# Fitting a minibinder to an aromatic site on a secreted protein

A tyrosine set between two prolines marks one loop of the target, a secreted protein. The site continues across strands bearing two tryptophans and a phenylalanine. Every structure and outcome described here reflects a computer model's reading of the interface, with nothing measured at the bench.

Target sequence: MRKQRTQRKRRMQMQPKSGNGAWWRVTGVVTALATAAAIASVAPAQAQSTAQLSAWVSDGWGGGTITSQPAGINCHQSAWDPYATNEPQPYPTGTCTATFEVGTRVTFTATPDTGSYLNDGPTPNPATIRTGYNFTWVMFCPTDGLCSAG

Starting design, a 94-residue minibinder: MKVYEFPAEDADATLERIAEILGGIDPDEVEEKDISGLAAADDPEDADIRTILRRDRERGALYLYIETPSSARLRAFMERHGELFALFVRSRVV

Modelled complex:
Amino acid sequence: MRKQRTQRKRRMQMQPKSGNGAWWRVTGVVTALATAAAIASVAPAQAQSTAQLSAWVSDGWGGGTITSQPAGINCHQSAWDPYATNEPQPYPTGTCTATFEVGTRVTFTATPDTGSYLNDGPTPNPATIRTGYNFTWVMFCPTDGLCSAG
Amino acid sequence: MKVYEFPAEDADATLERIAEILGGIDPDEVEEKDISGLAAADDPEDADIRTILRRDRERGALYLYIETPSSARLRAFMERHGELFALFVRSRVV
């Protein structure tokens, strides 16, 4: 059954809102209004005020959890032994991407599962959030096996 | 070469998002597409990185194949294209 025509347009036509225009319309003295309007008028153009950070946890074959302060990341990877099973590596679970204010200093804690150890990372730690996309990399490895394919 | 598999339940939405990010892709028509030029367009350091997007409609899966000269180059490439790779942090290696 044919479902739907899809509307694949980017719905994002950001309309630049030039000026936020609560311009006063005053016939009188503007001195006091200029003070209040100056605060509103100096709101910056839209620099990105928040940005995503993603925790990349799947490169090692061990298991563990990475959490953040401020809270946002709480991401778990289960251990996987590709020589003991035909199943693919389990997907990571929880919150592996979160949004923070730009400039936030995010600190991570990495806690290996039983049977695993923290091999590397989190890196960077702390991470200072920049505009665009931010990452931290962490590798958990099993104590009794290969850490990764290479 | 690394191969990342995205969960089947998210594959269509992820592919649409990739097409929005990169441009030059019709998500309804993807079966296997070399996106190296789209993903690496403005950085000559990335000219030797090969990136292939593959949609397996029979399994409902979406795959990203990445071939880089080293793990350090892969990490740097993913960090430069972070909007794209943020979609794949819920993926798994296959």
């Amino acid at each position: 059954m044919r479902k739907q025509r899809t509307q694949r347009k980017r719905r994002m036509q950001m309309q630049p809102k030039s000026g936020n225009g609560a311009w006063w319309r005053v016939t009188g003295v503007v001195t006091a209004l200029a003070t209040a309007a100056a605060i509103a008028s100096v709101a910056p153009a839209q620099a990105q005020s928040t940005a995503q950070l993603s925790a990349w946890v799947s490169d090692g074959w061990g298991g563990g959890t990475i959490t953040s302060q401020p809270a946002g990341i709480n991401c778990h990877q289960s251990a996987w032994d590709p020589y003991a099973t035909n199943e693919p590596q389990p997907y990571p679970t929880g919150t592996c991407t979160a949004t923070f204010e730009v400039g936030t200093r995010v600190t991570f804690t990495a806690t290996p599962d039983t049977g695993s150890y923290l091999n590397d990372g989190p890196t960077p730690n702390p991470a200072t959030i920049r505009t665009g996309y931010n990452f931290t990399w962490v590798m958990f490895c099993p104590t009794d096996g290969l850490c990764s394919a290479g | 070469m690394k191969v990342y598999e995205f969960p089947a339940e998210d594959a269509d939405a992820t592919l649409e998002r990739i097409a929005e990010i990169l441009g030059g892709i019709d998500p309804d028509e993807v079966e296997e597409k070399d996106i190296s030029g789209l993903a690496a367009a403005d950085d000559p350091e990335d000219a030797d990185i090969r990136t292939i997007l593959r949609r397996d409609r029979e399994r409902g899966a979406l795959y990203l194949y990445i071939e880089t000269p080293s793990s350090a180059r892969l990490r740097a490439f993913m960090e430069r294209h972070g909007e794209l790779f943020a979609l794949f942090v819920r993926s798994r290696v296959v």

At the outset, the binder's P7 and R92 meet that tyrosine, Y91. Its third helix lies against the target's W56, F135 and W137, and its K2 forms a salt bridge with the target's D59. Each round alters the working design, the best so far, and is compared with it.

## 1. Position 86

A86E is predicted to bind worse. The alanine, in the binder's fourth helix, rests against the target's Y133, while the variant cannot be placed reliably. A larger, charged side chain may be hard to accommodate beside that ring.

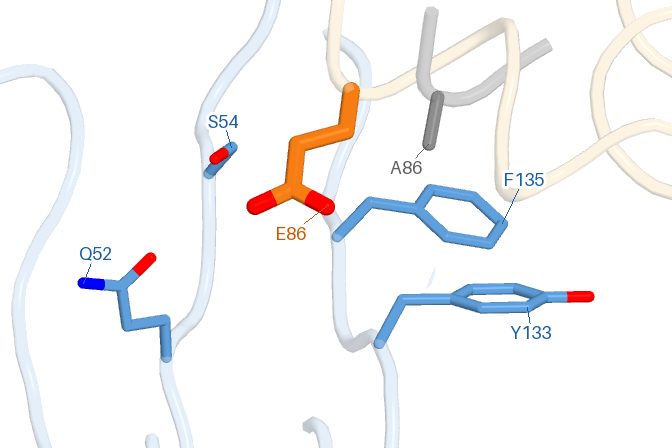
A86E near the target's Q52, S54, Y133 and F135, with the old side chain gray, the new one orange and target residues blue. Each close-up shows one of several predicted models, with close polar atoms joined by dashes; the text follows the consensus of the predictions, so the two can differ.

## 2. Position 20

With E20G, predicted affinity is lower. Neither residue at this first-helix position keeps contact with the target. The binder moves, its V93 reaching the target's W80 as its A86 leaves Y133. Glycine may loosen the helix, an indirect effect.

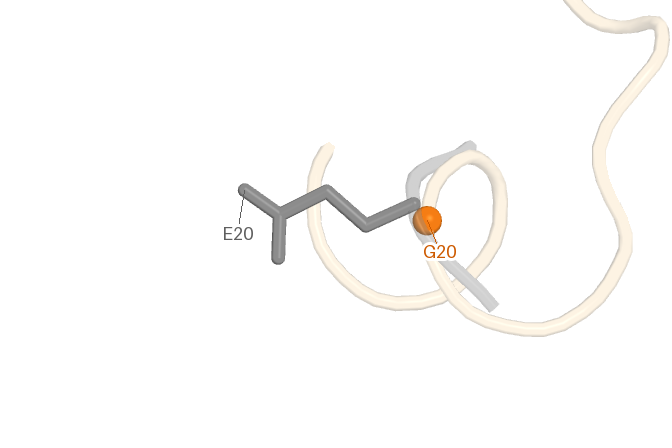
E20G, with the old binder overlaid on the new pose and no target residue close enough to draw.

## 3. Positions 85 and 92

F85Y/R92K is a far poorer predicted binder. The binder's F85 only grazes the target's W56 and F135, whereas R92, on the last strand, lies along the target's P88, Q89 and Y91 and hydrogen-bonds to the tyrosine. The variant has no dependable placement, and neither substitution can be singled out.

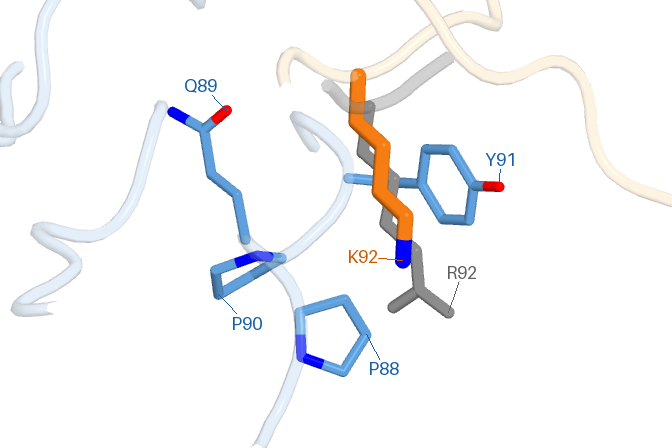
R92K beside the target's P88, Q89, P90 and Y91.

## 4. Positions 89 and 91

V89P/S91A is predicted to bind far better. The binder's loop residue V89 touched the target's S54, W56 and C96; proline instead makes a backbone hydrogen bond to T97. On the last strand, the binder's S91 only brushed the target, but alanine settles against W56 and forms a backbone hydrogen bond to S58.

The binder also repositions: its E5, F6 and S71 engage the target's Y91, W56 and D59, respectively, while contacts with T123 and between binder E83 and Y133 lapse. Proline may brace the loop, and a methyl group plausibly suits the tryptophan, but their contributions cannot be separated. The pair enters the working design.

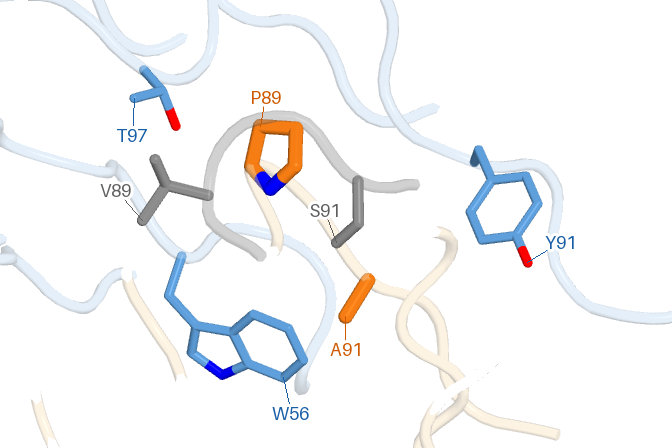
V89P/S91A with the target's W56, Y91 and T97, the old binder overlaid on the new pose.

## 5. Position 92

R92K alone is computed to be unfavorable. The binder's arginine now hydrogen-bonds to the backbone of the target's Q89. Lysine still meets Q89 and Y91 but loses that bond and the P88 contact, although binder S71 gains the target's W137. Positive charge alone seems insufficient.

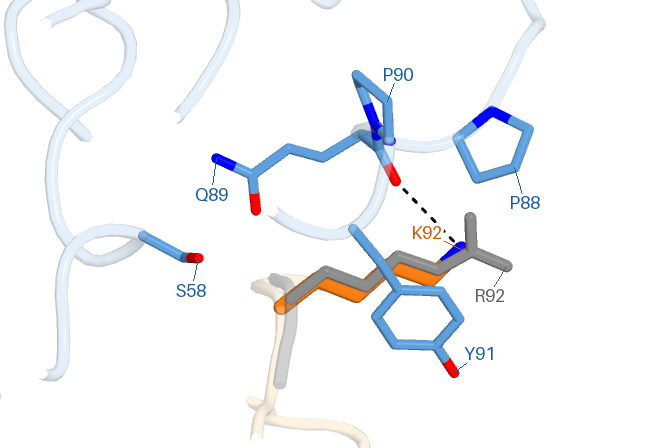
R92K among the target's S58, P88, Q89, P90 and Y91.

## 6. Position 92

R92E gives much lower predicted affinity. Arginine's hold on the target's loop gives way to an uncertain binding arrangement. Glutamate is shorter, opposite in charge and unable to donate a side-chain hydrogen bond, any of which could matter.

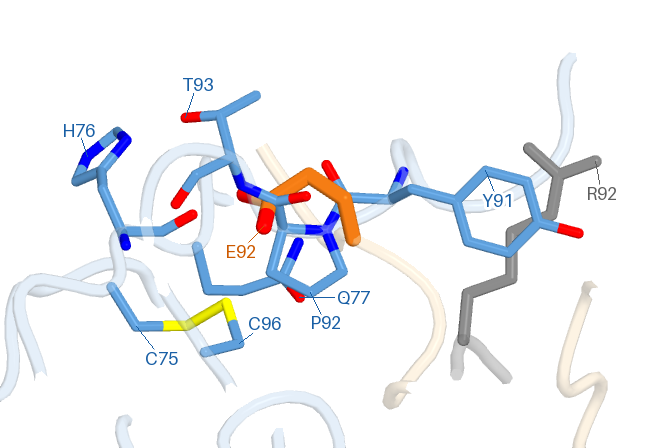
R92E overlaid on the earlier design's pose, with target residues including Y91, P92 and T93.

## 7. Position 43

D43S is a poorer predicted binder. This binder loop position has no lasting target contact with either side chain. The binder sits differently, but the contacts offer no explanation.

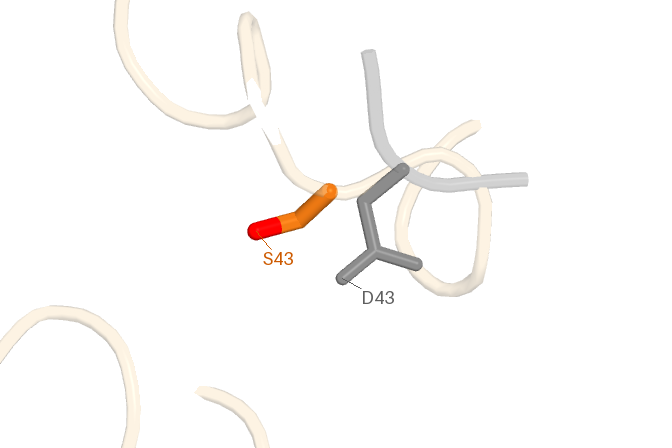
D43S, with no target residue near enough to draw.

## 8. Positions 5 and 92

E5D/R92H is predicted to bind far worse. On the binder's first strand, E5 hydrogen-bonds to the target's Y91; aspartate, one carbon shorter, hardly reaches it. Histidine retains arginine's contacts with the target's loop. The lost bond may contribute, but this pair cannot apportion the effect.

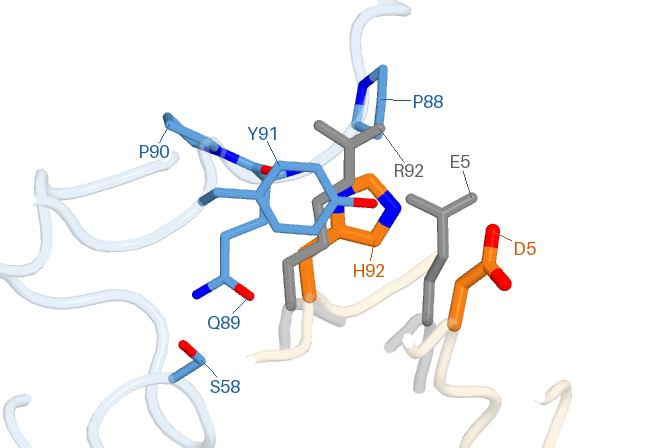
E5D/R92H by the target's S58, P88, Q89, P90 and Y91.

## 9. Positions 71 and 93

S71I/V93L is computed to be strongly unfavorable. In the binder's third helix, isoleucine replaces serine's hydrogen bond to the target's D59 with simple contact. On the last strand, leucine loses valine's contact with D59 and backbone hydrogen bond to the target's Q89. Binder L74 gains the target's W56, while binder A86 loses a backbone bond to Q52. Fewer polar links could explain the result, with either substitution responsible.

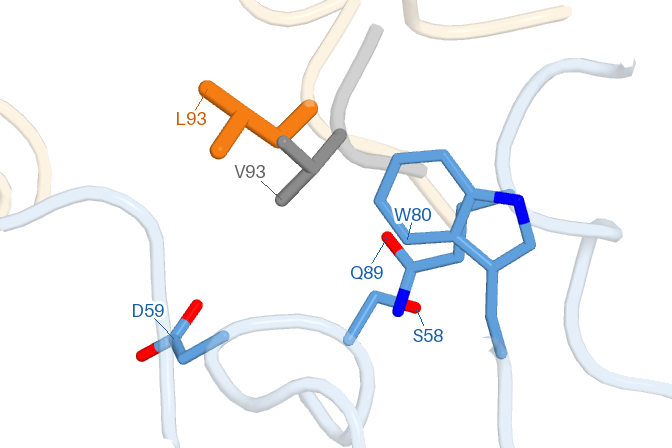
V93L near the target's S58, D59, W80 and Q89.

## 10. Positions 91 and 93

For A91R/V93L, predicted affinity is lower. The binder's new arginine keeps alanine's contacts, reaches the target's W137 and forms a salt bridge with D59. Leucine leaves D59 for the target's W80 and bonds to Q89 backbone to backbone.

Meanwhile, binder K2 trades its D59 salt bridge for a hydrogen bond to the target's S148, and binder L74 and M78 lose W137 and F135, respectively. The gains, including new contacts from binder E83 and V94, apparently fail to repay those losses.

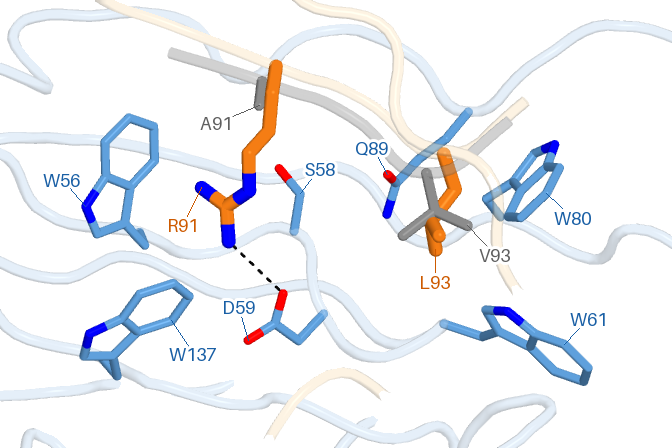
A91R/V93L with target residues including W56, D59, W80, Q89 and W137.

## 11. Position 78

M78H is a much poorer predicted binder. From the binder's third helix, methionine lies against the target's F135 and W137. Histidine keeps F135 but exchanges W137 for W56 and Y133 as the binder moves. A flexible, nonpolar chain probably fits these rings more comfortably than a rigid, polar imidazole.

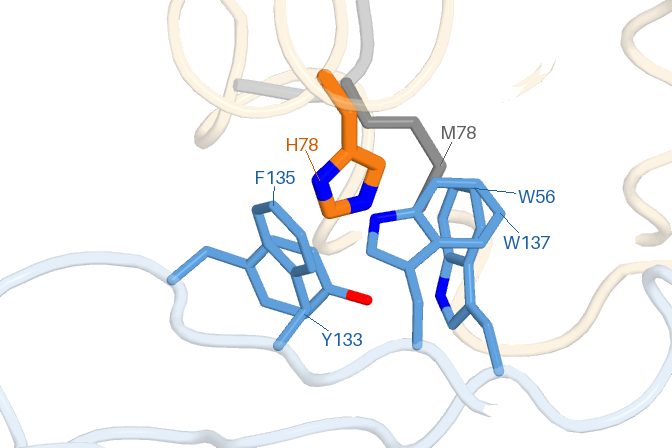
M78H amid the target's W56, Y133, F135 and W137.

## 12. Positions 86 and 89

A86E/P89S is predicted to bind far worse. The binder's A86 and P89 make backbone hydrogen bonds to the target's Q52 and T97, and the variant finds no convincing placement. A86E was already unfavorable in the starting design, so the cost of removing proline remains unknown.

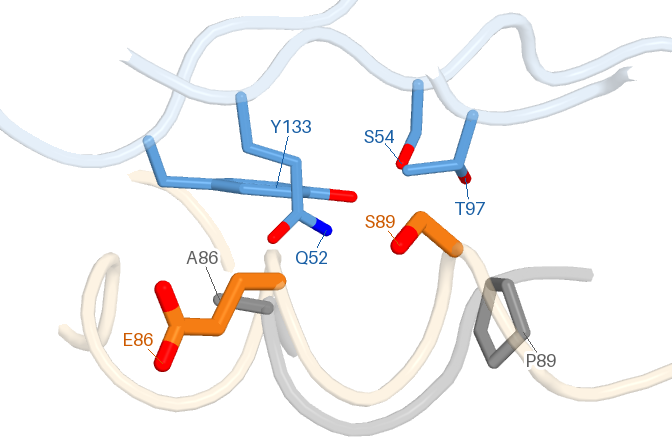
A86E/P89S overlaid on the earlier design's pose, with the target's Q52, S54, T97 and Y133.

## 13. Position 82

G82V lowers predicted affinity sharply. Glycine, in the binder's fourth helix, skims the target's Y133, and valine adds only a glancing contact with F135. The binder's F85, A86 and P89 lose their respective links to the target's Y133, Q52 and T97. The branched side chain may displace this stretch, at a cost that gains elsewhere, including a salt bridge from binder R75 to the target's D120, do not cover.

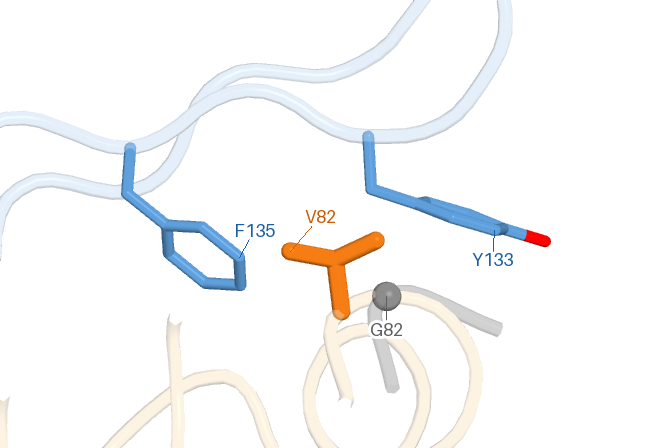
G82V beside the target's Y133 and F135.

## 14. Position 7

P7L is computed to be favorable. Both residues, on the binder's first strand, rest against the target's Y91. As the binder adjusts, its Y4, S71 and V93 gain contacts with the target's D59, W137 and W80, respectively. Leucine may cover the tyrosine more adaptably or free the strand from proline's constraint. It joins the working design.

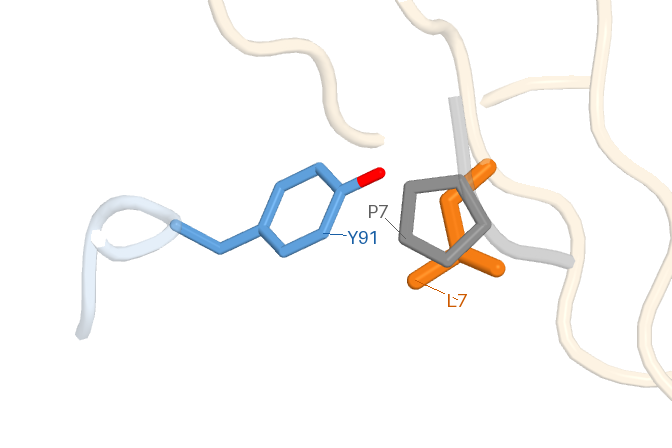
P7L against the target's Y91.

## 15. Position 92

R92H alone is predicted to bind far worse. Histidine preserves arginine's contacts with the target's P88, Q89 and Y91, including the hydrogen bond, so these do not explain the drop. Elsewhere, binder L74 gains the target's W56, while binder Y4 loses W137 and A86 loses Q52. This substitution could have sufficed for the result in round 8, leaving the effect of E5D unresolved.

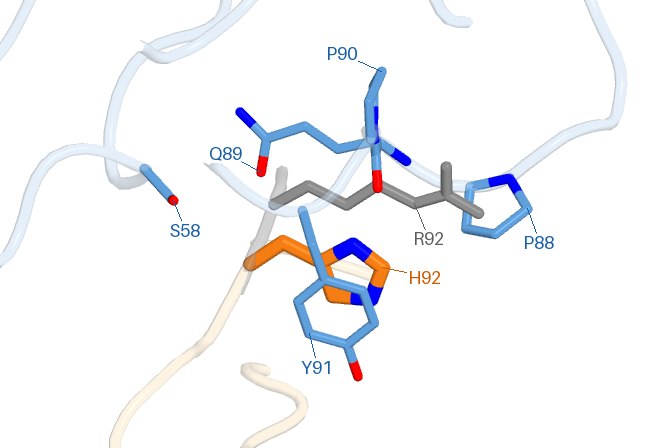
R92H alongside the target's S58, P88, Q89, P90 and Y91.

## What the target asks of a binder

The best design carries P7L/V89P/S91A. It is predicted to bind far better than the starting design, with a confidently modelled interface.

Final sequence: MKVYEFLAEDADATLERIAEILGGIDPDEVEEKDISGLAAADDPEDADIRTILRRDRERGALYLYIETPSSARLRAFMERHGELFALFPRARVV

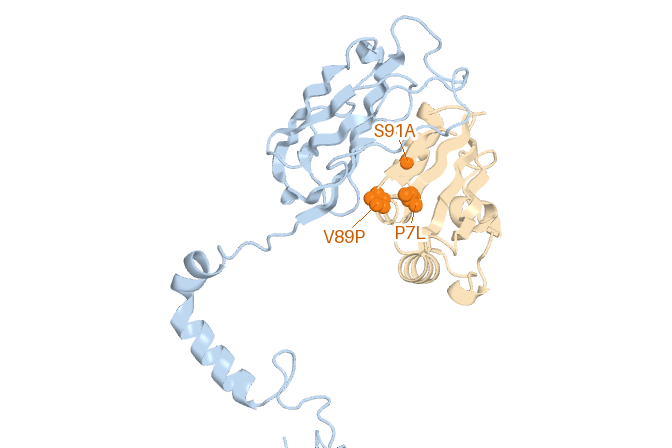
The final complex, with the target pale blue, the binder pale orange and side chains that differ from the start as orange spheres.

Around the target's Y91, the predictions favor leucine at binder position 7 and arginine at 92, where lysine, glutamate and histidine all fare worse. The binder's E5 adds a hydrogen bond there, though it was never varied alone. Against the target's W56, F135 and W137, they favor flexible, nonpolar methionine at binder position 78 over histidine.

Proline at binder position 89 and alanine at 91 are favored as a pair, making backbone hydrogen bonds to the target's T97 and S58. Binder V93 makes another to Q89, while binder K2, Y4 and S71 supply polar partners for the target's D59.

Near the target's Y133, the predictions favor keeping the binder's small G82 and A86, avoiding valine at the first and glutamate at the second. They also discourage E20G and D43S, both away from the interface, and substitutions that gain new contacts by disturbing established ones.